Shaping a minibinder for an Enterococcus ParB domain protein

A tyrosine sits in a loop just past a helix, with a patch of oily side chains beside it. It is the landmark of our site on the target, a ParB N-terminal domain-containing protein from Enterococcus faecalis. Every structure and outcome here comes from computation, and none from a lab measurement.

The target: MGKLIGKLYETKDYSKFKFLKGNRAIKEKRSLIESIEKSGILVPIDVNEKFEIIDGQTRFLIARKLNKSIPYIISKGLNLDDVIELNSTIKTWKIGDFIRKYSMDGMNEYKKLQFIVKKYKNISPSSLISLAMGNKHYDGNSQELVKTGQFSFITTRNL

The starting minibinder, 64 residues long: QEPEWLRDFRRVAARVALERFREAVAAASGGSPRPYSPDELRRYLFATGLEEIAEALPDVVFGR

Co-folded model of the target and the binder:
Amino acid sequence: MGKLIGKLYETKDYSKFKFLKGNRAIKEKRSLIESIEKSGILVPIDVNEKFEIIDGQTRFLIARKLNKSIPYIISKGLNLDDVIELNSTIKTWKIGDFIRKYSMDGMNEYKKLQFIVKKYKNISPSSLISLAMGNKHYDGNSQELVKTGQFSFITTRNL
Amino acid sequence: QEPEWLRDFRRVAARVALERFREAVAAASGGSPRPYSPDELRRYLFATGLEEIAEALPDVVFGR
Repeated sequence: MGKLIGKLYETKDYSKFKFLKGNRAIKEKRSLIESIEKSGILVPIDVNEKFEIIDGQTRFLIARKLNKSIPYIISKGLNLDDVIELNSTIKTWKIGDFIRKYSMDGMNEYKKLQFIVKKYKNISPSSLISLAMGNKHYDGNSQELVKTGQFSFITTRNL
Repeated sequence: QEPEWLRDFRRVAARVALERFREAVAAASGGSPRPYSPDELRRYLFATGLEEIAEALPDVVFGR
């Protein structure tokens, strides 16, 4: 059984929350707006003890506009530098970054993958990965294989 | 003059896309397969962002 290691709070008092200077809002996606409109925020907003938003600023802004409750967790001791580091680590390392890394490391399967990502710019990298693996959809297993350097095209034969 | 691995990728991608489309058509029809038009397939590929794969669909058909 999992163990609860923190407390989850909820409020509609939007004025409690503060934005960190320099933290950029991520472009809102229609799917995220629709999800919050239908179900509210599913992944809690992460704030520090000063109620500065560490993670979830886009979700917060959407929920506020739609008059939805804000579920949140308080993470003590975090500040703007920690937010920048987290955002740089998480948001800088998208699937395309892993593809570029392993391609630069000399892995032929990733060089090919990088090539089709650049060639088919109108198709998302996750969709291209699923197609290359012969999968019906991109899933967590596919994502993990790509991130850990284990990707290969289904048509490739290992010697 | 494209490499063979790229041609093979497009063939696999087209087969997967066609299979996904056929499943989507069946799901929309209560789980039963039904005939579909080329326009339905084209609209599906456009809606799912796979229109660039469409050029490989004739290569996927058995009998080539």

That tyrosine is the target's Tyr120. The binder's first helix runs past it, from Phe115 to Lys136, and the third helix approaches at Ile123. Each round makes one or more swaps in the template, the best binder so far, and is judged against it.

Does Glu19→Gly make this a better binder? Prediction: yes, it does. Neither residue holds a steady contact from this spot in the first helix. Elsewhere, the binder's Asp8 gains hydrogen bonds to the target's Thr156, while the binder's Arg20 loses its bonds to the Asn135 and Lys136 backbone. The contacts offer no clear reason for the gain. Gly19 joins the template.

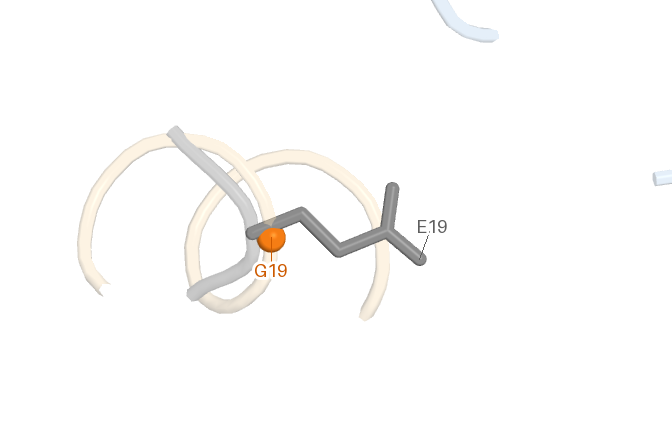
Glu19→Gly, with no target residue near enough to draw; in close-ups the old side chain is gray, the new one orange and target residues blue. Each close-up shows one of several predicted models, with close polar atoms joined by dashes; the text goes by what most predictions agree on, which may be fewer bonds.

Is Asp8→Asn affinity-enhancing, affinity-reducing or neutral? Prediction: affinity-reducing. Asp8 rests against the target's Thr155 and Thr156, hydrogen bonding to both the side chain and backbone of Thr156. Asn bonds only to backbone, at Ile154 and Thr156. A charged carboxylate probably suits the threonine hydroxyl better than an amide does.

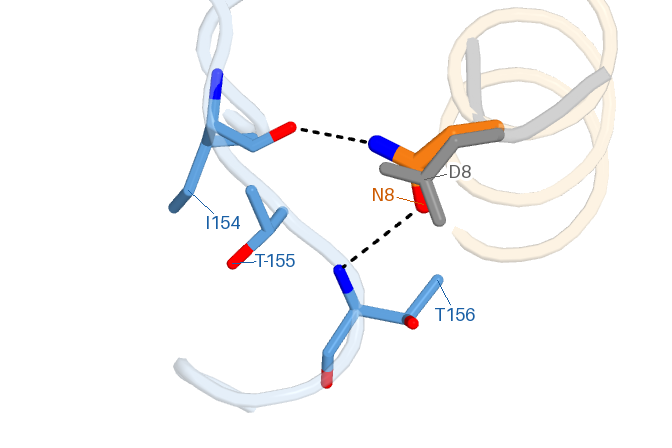
Asp8→Asn beside the target's Ile154, Thr155 and Thr156.

Do Asp8→Glu, Glu52→Phe and Gly63→Asn together improve binding? Prediction: no, they make it much worse. Glu8 keeps the charge but loses the Thr156 hydrogen bonds, perhaps because it is one carbon too long. In the third helix, Phe52 stays against the target's Tyr120 and trades a backbone bond to Asn122 for contact with Ile123. Loop position 63 has no steady contact either way. With three swaps, the blame is unclear.

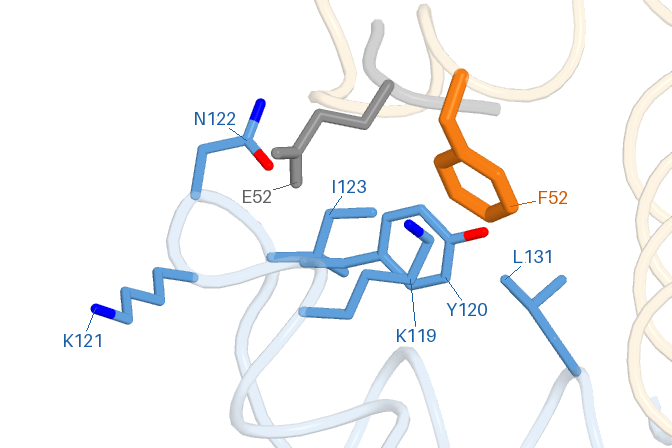
Glu52→Phe near the target's Tyr120, Asn122 and Ile123.

What do Asp8→Glu, Arg10→Lys and Glu52→Phe do to affinity? Prediction: they lower it. Glu8 again lacks the Thr156 bonds, and Phe52 again meets Tyr120 and Ile123. Position 10 only grazes the target with either side chain. The binder's Leu6 also slips off the target's Phe115 and Lys119, suggesting a looser first helix.

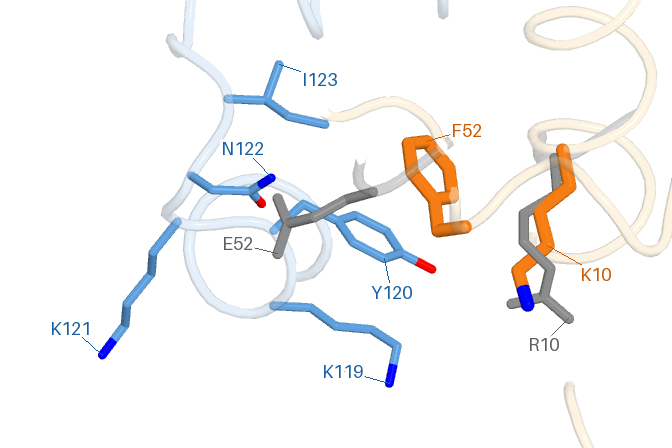
Glu52→Phe and Arg10→Lys around the target's Lys119, Tyr120 and Ile123.

Do Asp8→Glu, Leu50→Tyr and Glu52→Phe make a better binder? Prediction: no, a far worse one. Tyr50, in the third helix, keeps leucine's contact with the target's Ile123 and adds Leu131, while Phe52 sits as before. But the binder shifts position, Glu8 only brushes Thr155, and the binder's Val12 leaves both threonines.

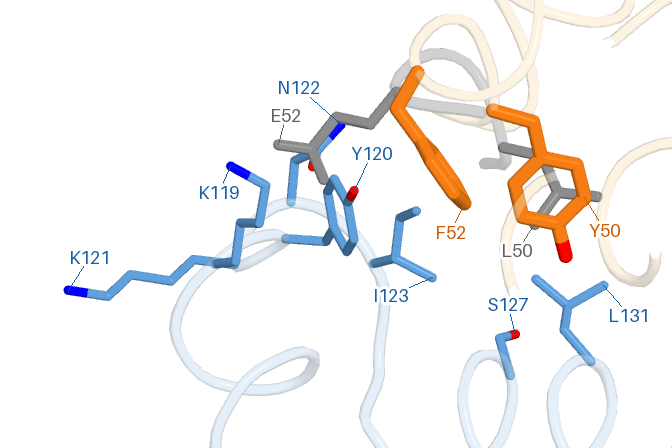
Glu52→Phe and Leu50→Tyr beside the target's Tyr120, Ile123 and Leu131.

How would you classify Glu52→Phe alone? Prediction: neutral. The ring gains the target's Ile123, but the Asn122 backbone bond goes, as does the binder's Ile53 contact with Ile123. These changes may simply cancel. That casts suspicion on Asp8→Glu, the other swap common to the previous three rounds. The template keeps Glu52.

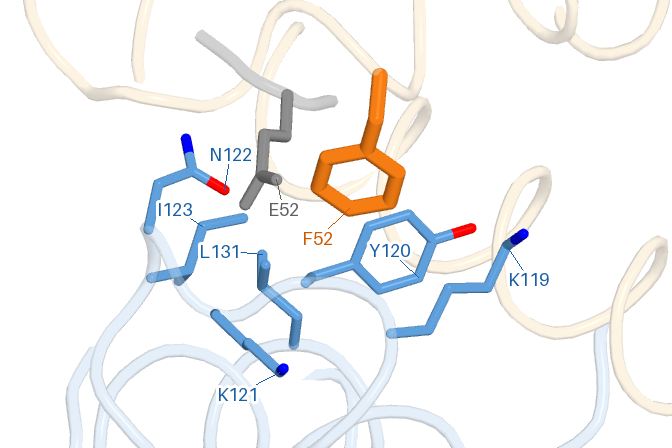
Glu52→Phe with the target's Tyr120, Asn122, Ile123 and Leu131.

Do Arg15→Ile, Leu50→Tyr and Glu52→Phe improve binding? Prediction: yes. Ile15 keeps arginine's contact with the target's Leu159, now with a wholly nonpolar side chain. Tyr50 and Phe52 both reach Ile123 and Leu131, and Phe52 still leans on Tyr120. This time Asp8 is intact. Fuller cover of the oily patch is a plausible reason, though no single swap can claim the gain. All three enter the template.

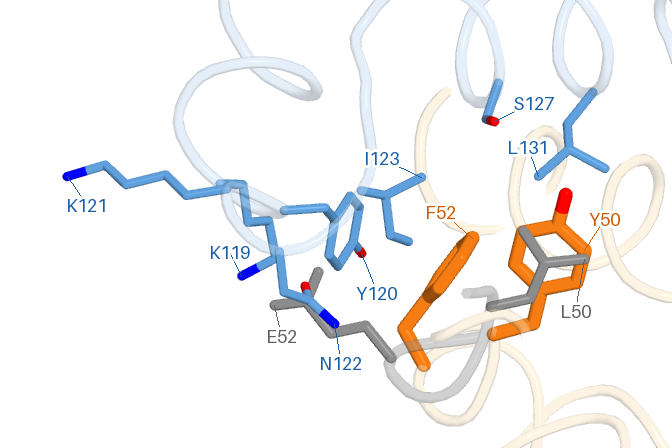
Glu52→Phe and Leu50→Tyr among the target's Tyr120, Ile123, Ser127 and Leu131.

What does Trp5→Asp do to affinity? Prediction: it lowers it sharply. Early in the first helix, the tryptophan spans the target's Lys112, Phe115, Ile116 and Phe153. Aspartate keeps only Lys112, and the binder's Asp8 loses its Thr156 bonds too. A small charged group seems a poor substitute for a broad ring on this mostly hydrophobic surface.

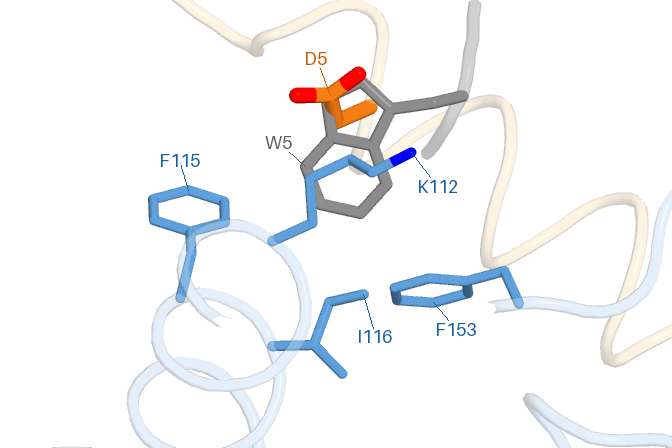
Trp5→Asp facing the target's Lys112, Phe115, Ile116 and Phe153.

Does going back, with Phe52→Glu, make a better binder? Prediction: no, a much worse one. Glutamate keeps the target's Tyr120 but gives up Ile123 and Leu131, and its old Asn122 bond does not return. The same two residues were interchangeable earlier, so context matters. Perhaps the neighboring Tyr50 makes this spot better suited to a ring than to a charge.

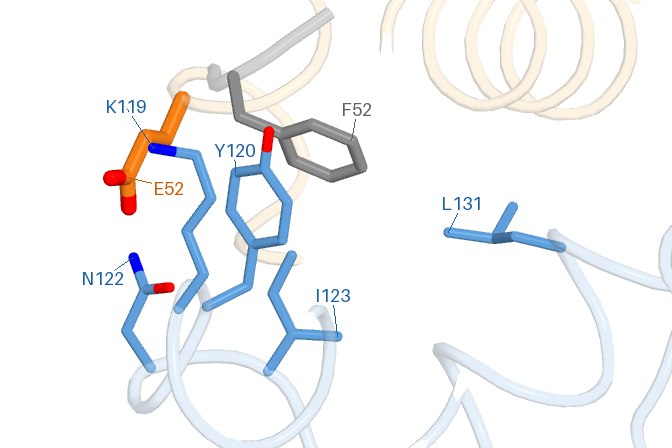
Phe52→Glu near the target's Tyr120, Ile123 and Leu131.

Is Val16→Arg affinity-enhancing, affinity-reducing or neutral? Prediction: strongly affinity-reducing. Val16, midway along the first helix, nestles against the target's Leu131 and Gly134. With arginine, the binder cannot be placed reliably, so there are no new contacts to read. A long, charged side chain probably has no room there.

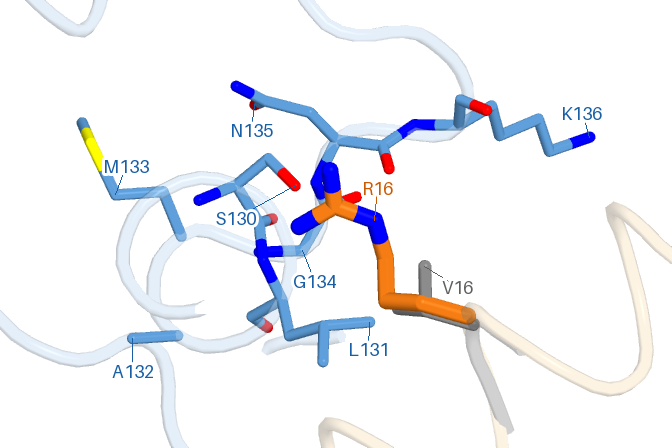
Val16→Arg, laid onto the template's pose, by the target's Leu131 and Gly134.

Does Arg10→Lys on its own improve binding? Prediction: no, it's roughly neutral. Both side chains are positive and just skim the target's Tyr120, which fits a position at the rim. The binder's Phe9 loses its Tyr120 contact at no evident cost. Arg10 stays.

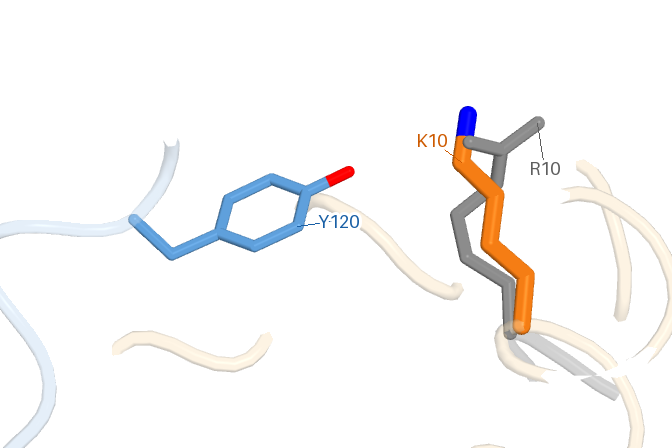
Arg10→Lys next to the target's Tyr120.

What do Trp5→Tyr, Ile15→Trp and Glu51→Tyr do to affinity? Prediction: they lower it a great deal. Tyr5 holds the target's Lys112 and Ile116 but misses Phe115 and Phe153. Trp15 still meets Leu159, and Tyr51 loses glutamate's faint touch on Asn122. The smaller ring at position 5 is a likely culprit, though it is not tested alone.

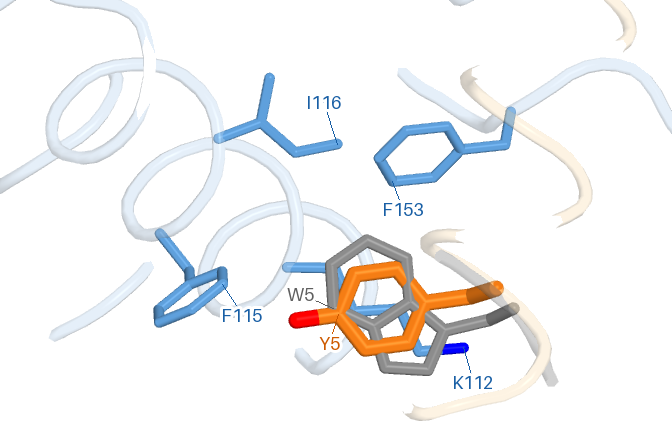
Trp5→Tyr facing the target's Lys112, Phe115, Ile116 and Phe153.

Do Val12→Ile, Val16→Ala and Glu51→Asp make a better binder? Prediction: no, a far worse one. In the template, Val12 fits among the target's Ile154, Thr155, Thr156 and Leu159, while Glu51 is peripheral. The variant has no dependable placement. Isoleucine may crowd the first site, or alanine may leave a gap beside Leu131, and this round cannot tell which.

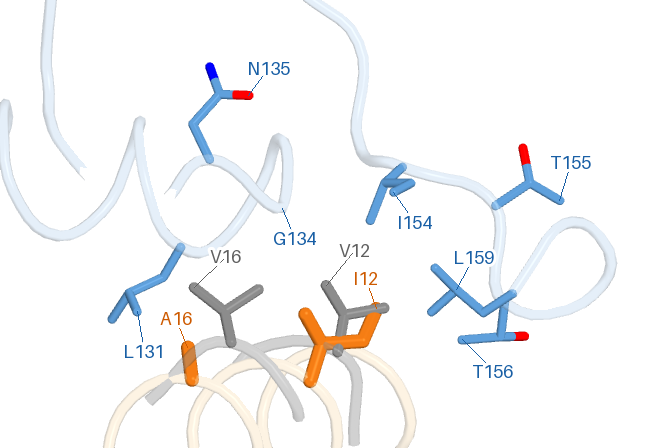
Val12→Ile and Val16→Ala near the target's Leu131, Gly134, Ile154 and Leu159.

How would you classify Val12→Arg with Ala13→Pro? Prediction: strongly affinity-reducing. Again the binder's position is too uncertain to read contacts. Arginine brings bulk and charge to valine's snug site. Proline replaces an alanine lying against the target's Leu131 and, lacking a backbone NH, tends to break helices. Either could be enough.

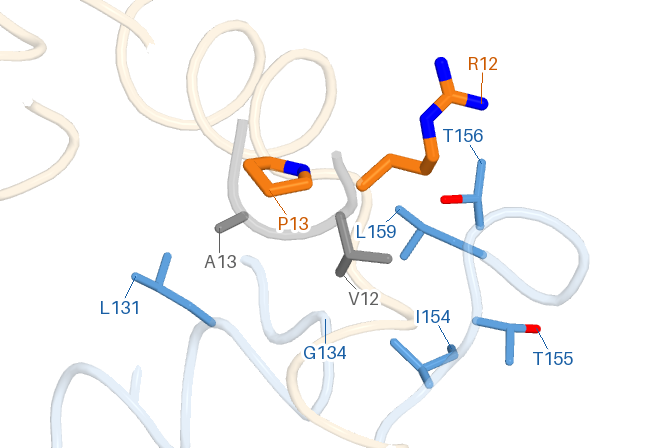
Val12→Arg and Ala13→Pro, laid onto the template's pose, near the target's Leu131, Ile154 and Thr156.

Do Glu23→Asp and Glu55→Asp improve binding? Prediction: yes. Glu23 only skirts the target's Lys136 and His137, whereas Asp23 forms a salt bridge with Lys136. Position 55 has no steady contact before or after. The interface also spreads: the binder's Ala27 reaches the target's Ser69 and Pro71, and the binder's Glu40 hydrogen bonds to Ser39. The bridge and the wider footprint may both help, but the swaps are not separated. Both join the template.

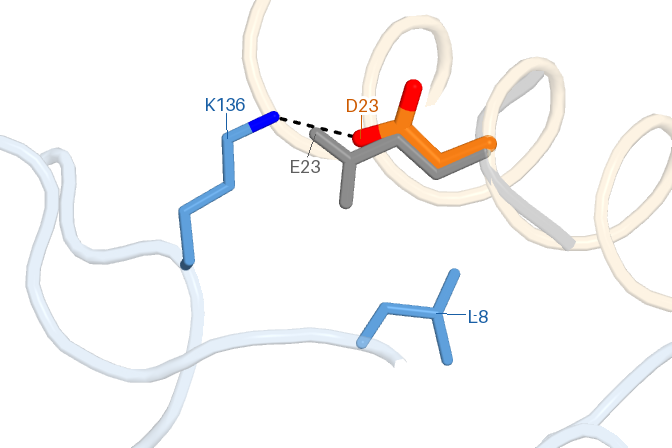
Glu23→Asp with the target's Leu8 and Lys136, the old binder laid onto the new pose.

What does Pro38→Glu do to affinity? Prediction: it lowers it sharply. Neither residue makes steady contact from this position in the second helix, yet the binder's Ala24 loses the target's Pro44, and Ala27 loses Leu8 and Ser69. The effect looks indirect, with proline's rigidity perhaps holding this side of the binder in shape. Pro38 stays.

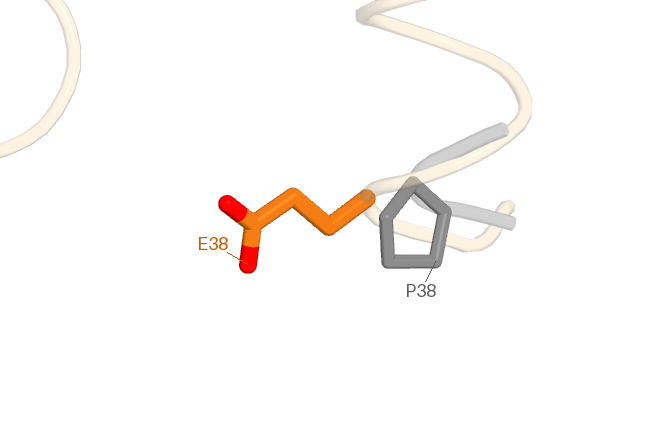
Pro38→Glu, with no target residue near enough to draw.

The best design overall carries Arg15→Ile, Glu19→Gly, Glu23→Asp, Leu50→Tyr, Glu52→Phe and Glu55→Asp. It is predicted to bind far better than the start, with a confidently modelled interface.

Its sequence: QEPEWLRDFRRVAAIVALGRFRDAVAAASGGSPRPYSPDELRRYLFATGYEFIADALPDVVFGR

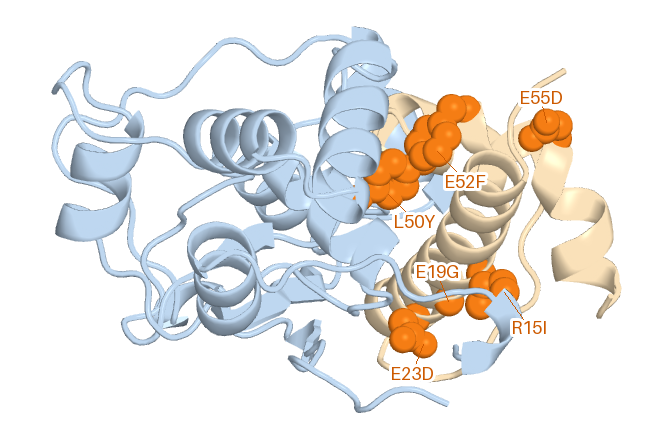
The whole complex, with the target pale blue, the binder pale orange and side chains that differ from the start as orange spheres.

So what does this target want? The predictions favor a first helix with a hydrophobic face: a large ring at binder position 5 against the target's Phe115, Ile116 and Phe153, Phe9 beside it, and compact side chains at 12, 13 and 16. From the third helix, they favor Tyr50 and Phe52 together over the target's Ile123 and Leu131.

Around that core, the best model has Asp8 bonded to the target's Thr156, Ile15 on Leu159, Arg20 bonded to Ser130 and the nearby backbone, and Asp23 paired with Lys136. The second helix adds contacts from the target's Ser35 to Val43. Binder position 10 takes either arginine or lysine.

The predictions advise against putting charge into the hydrophobic contacts, replacing Asp8 even with a close relative, or disturbing the small residues along the first helix. They also favor keeping Pro38, which matters without any steady contact with the target.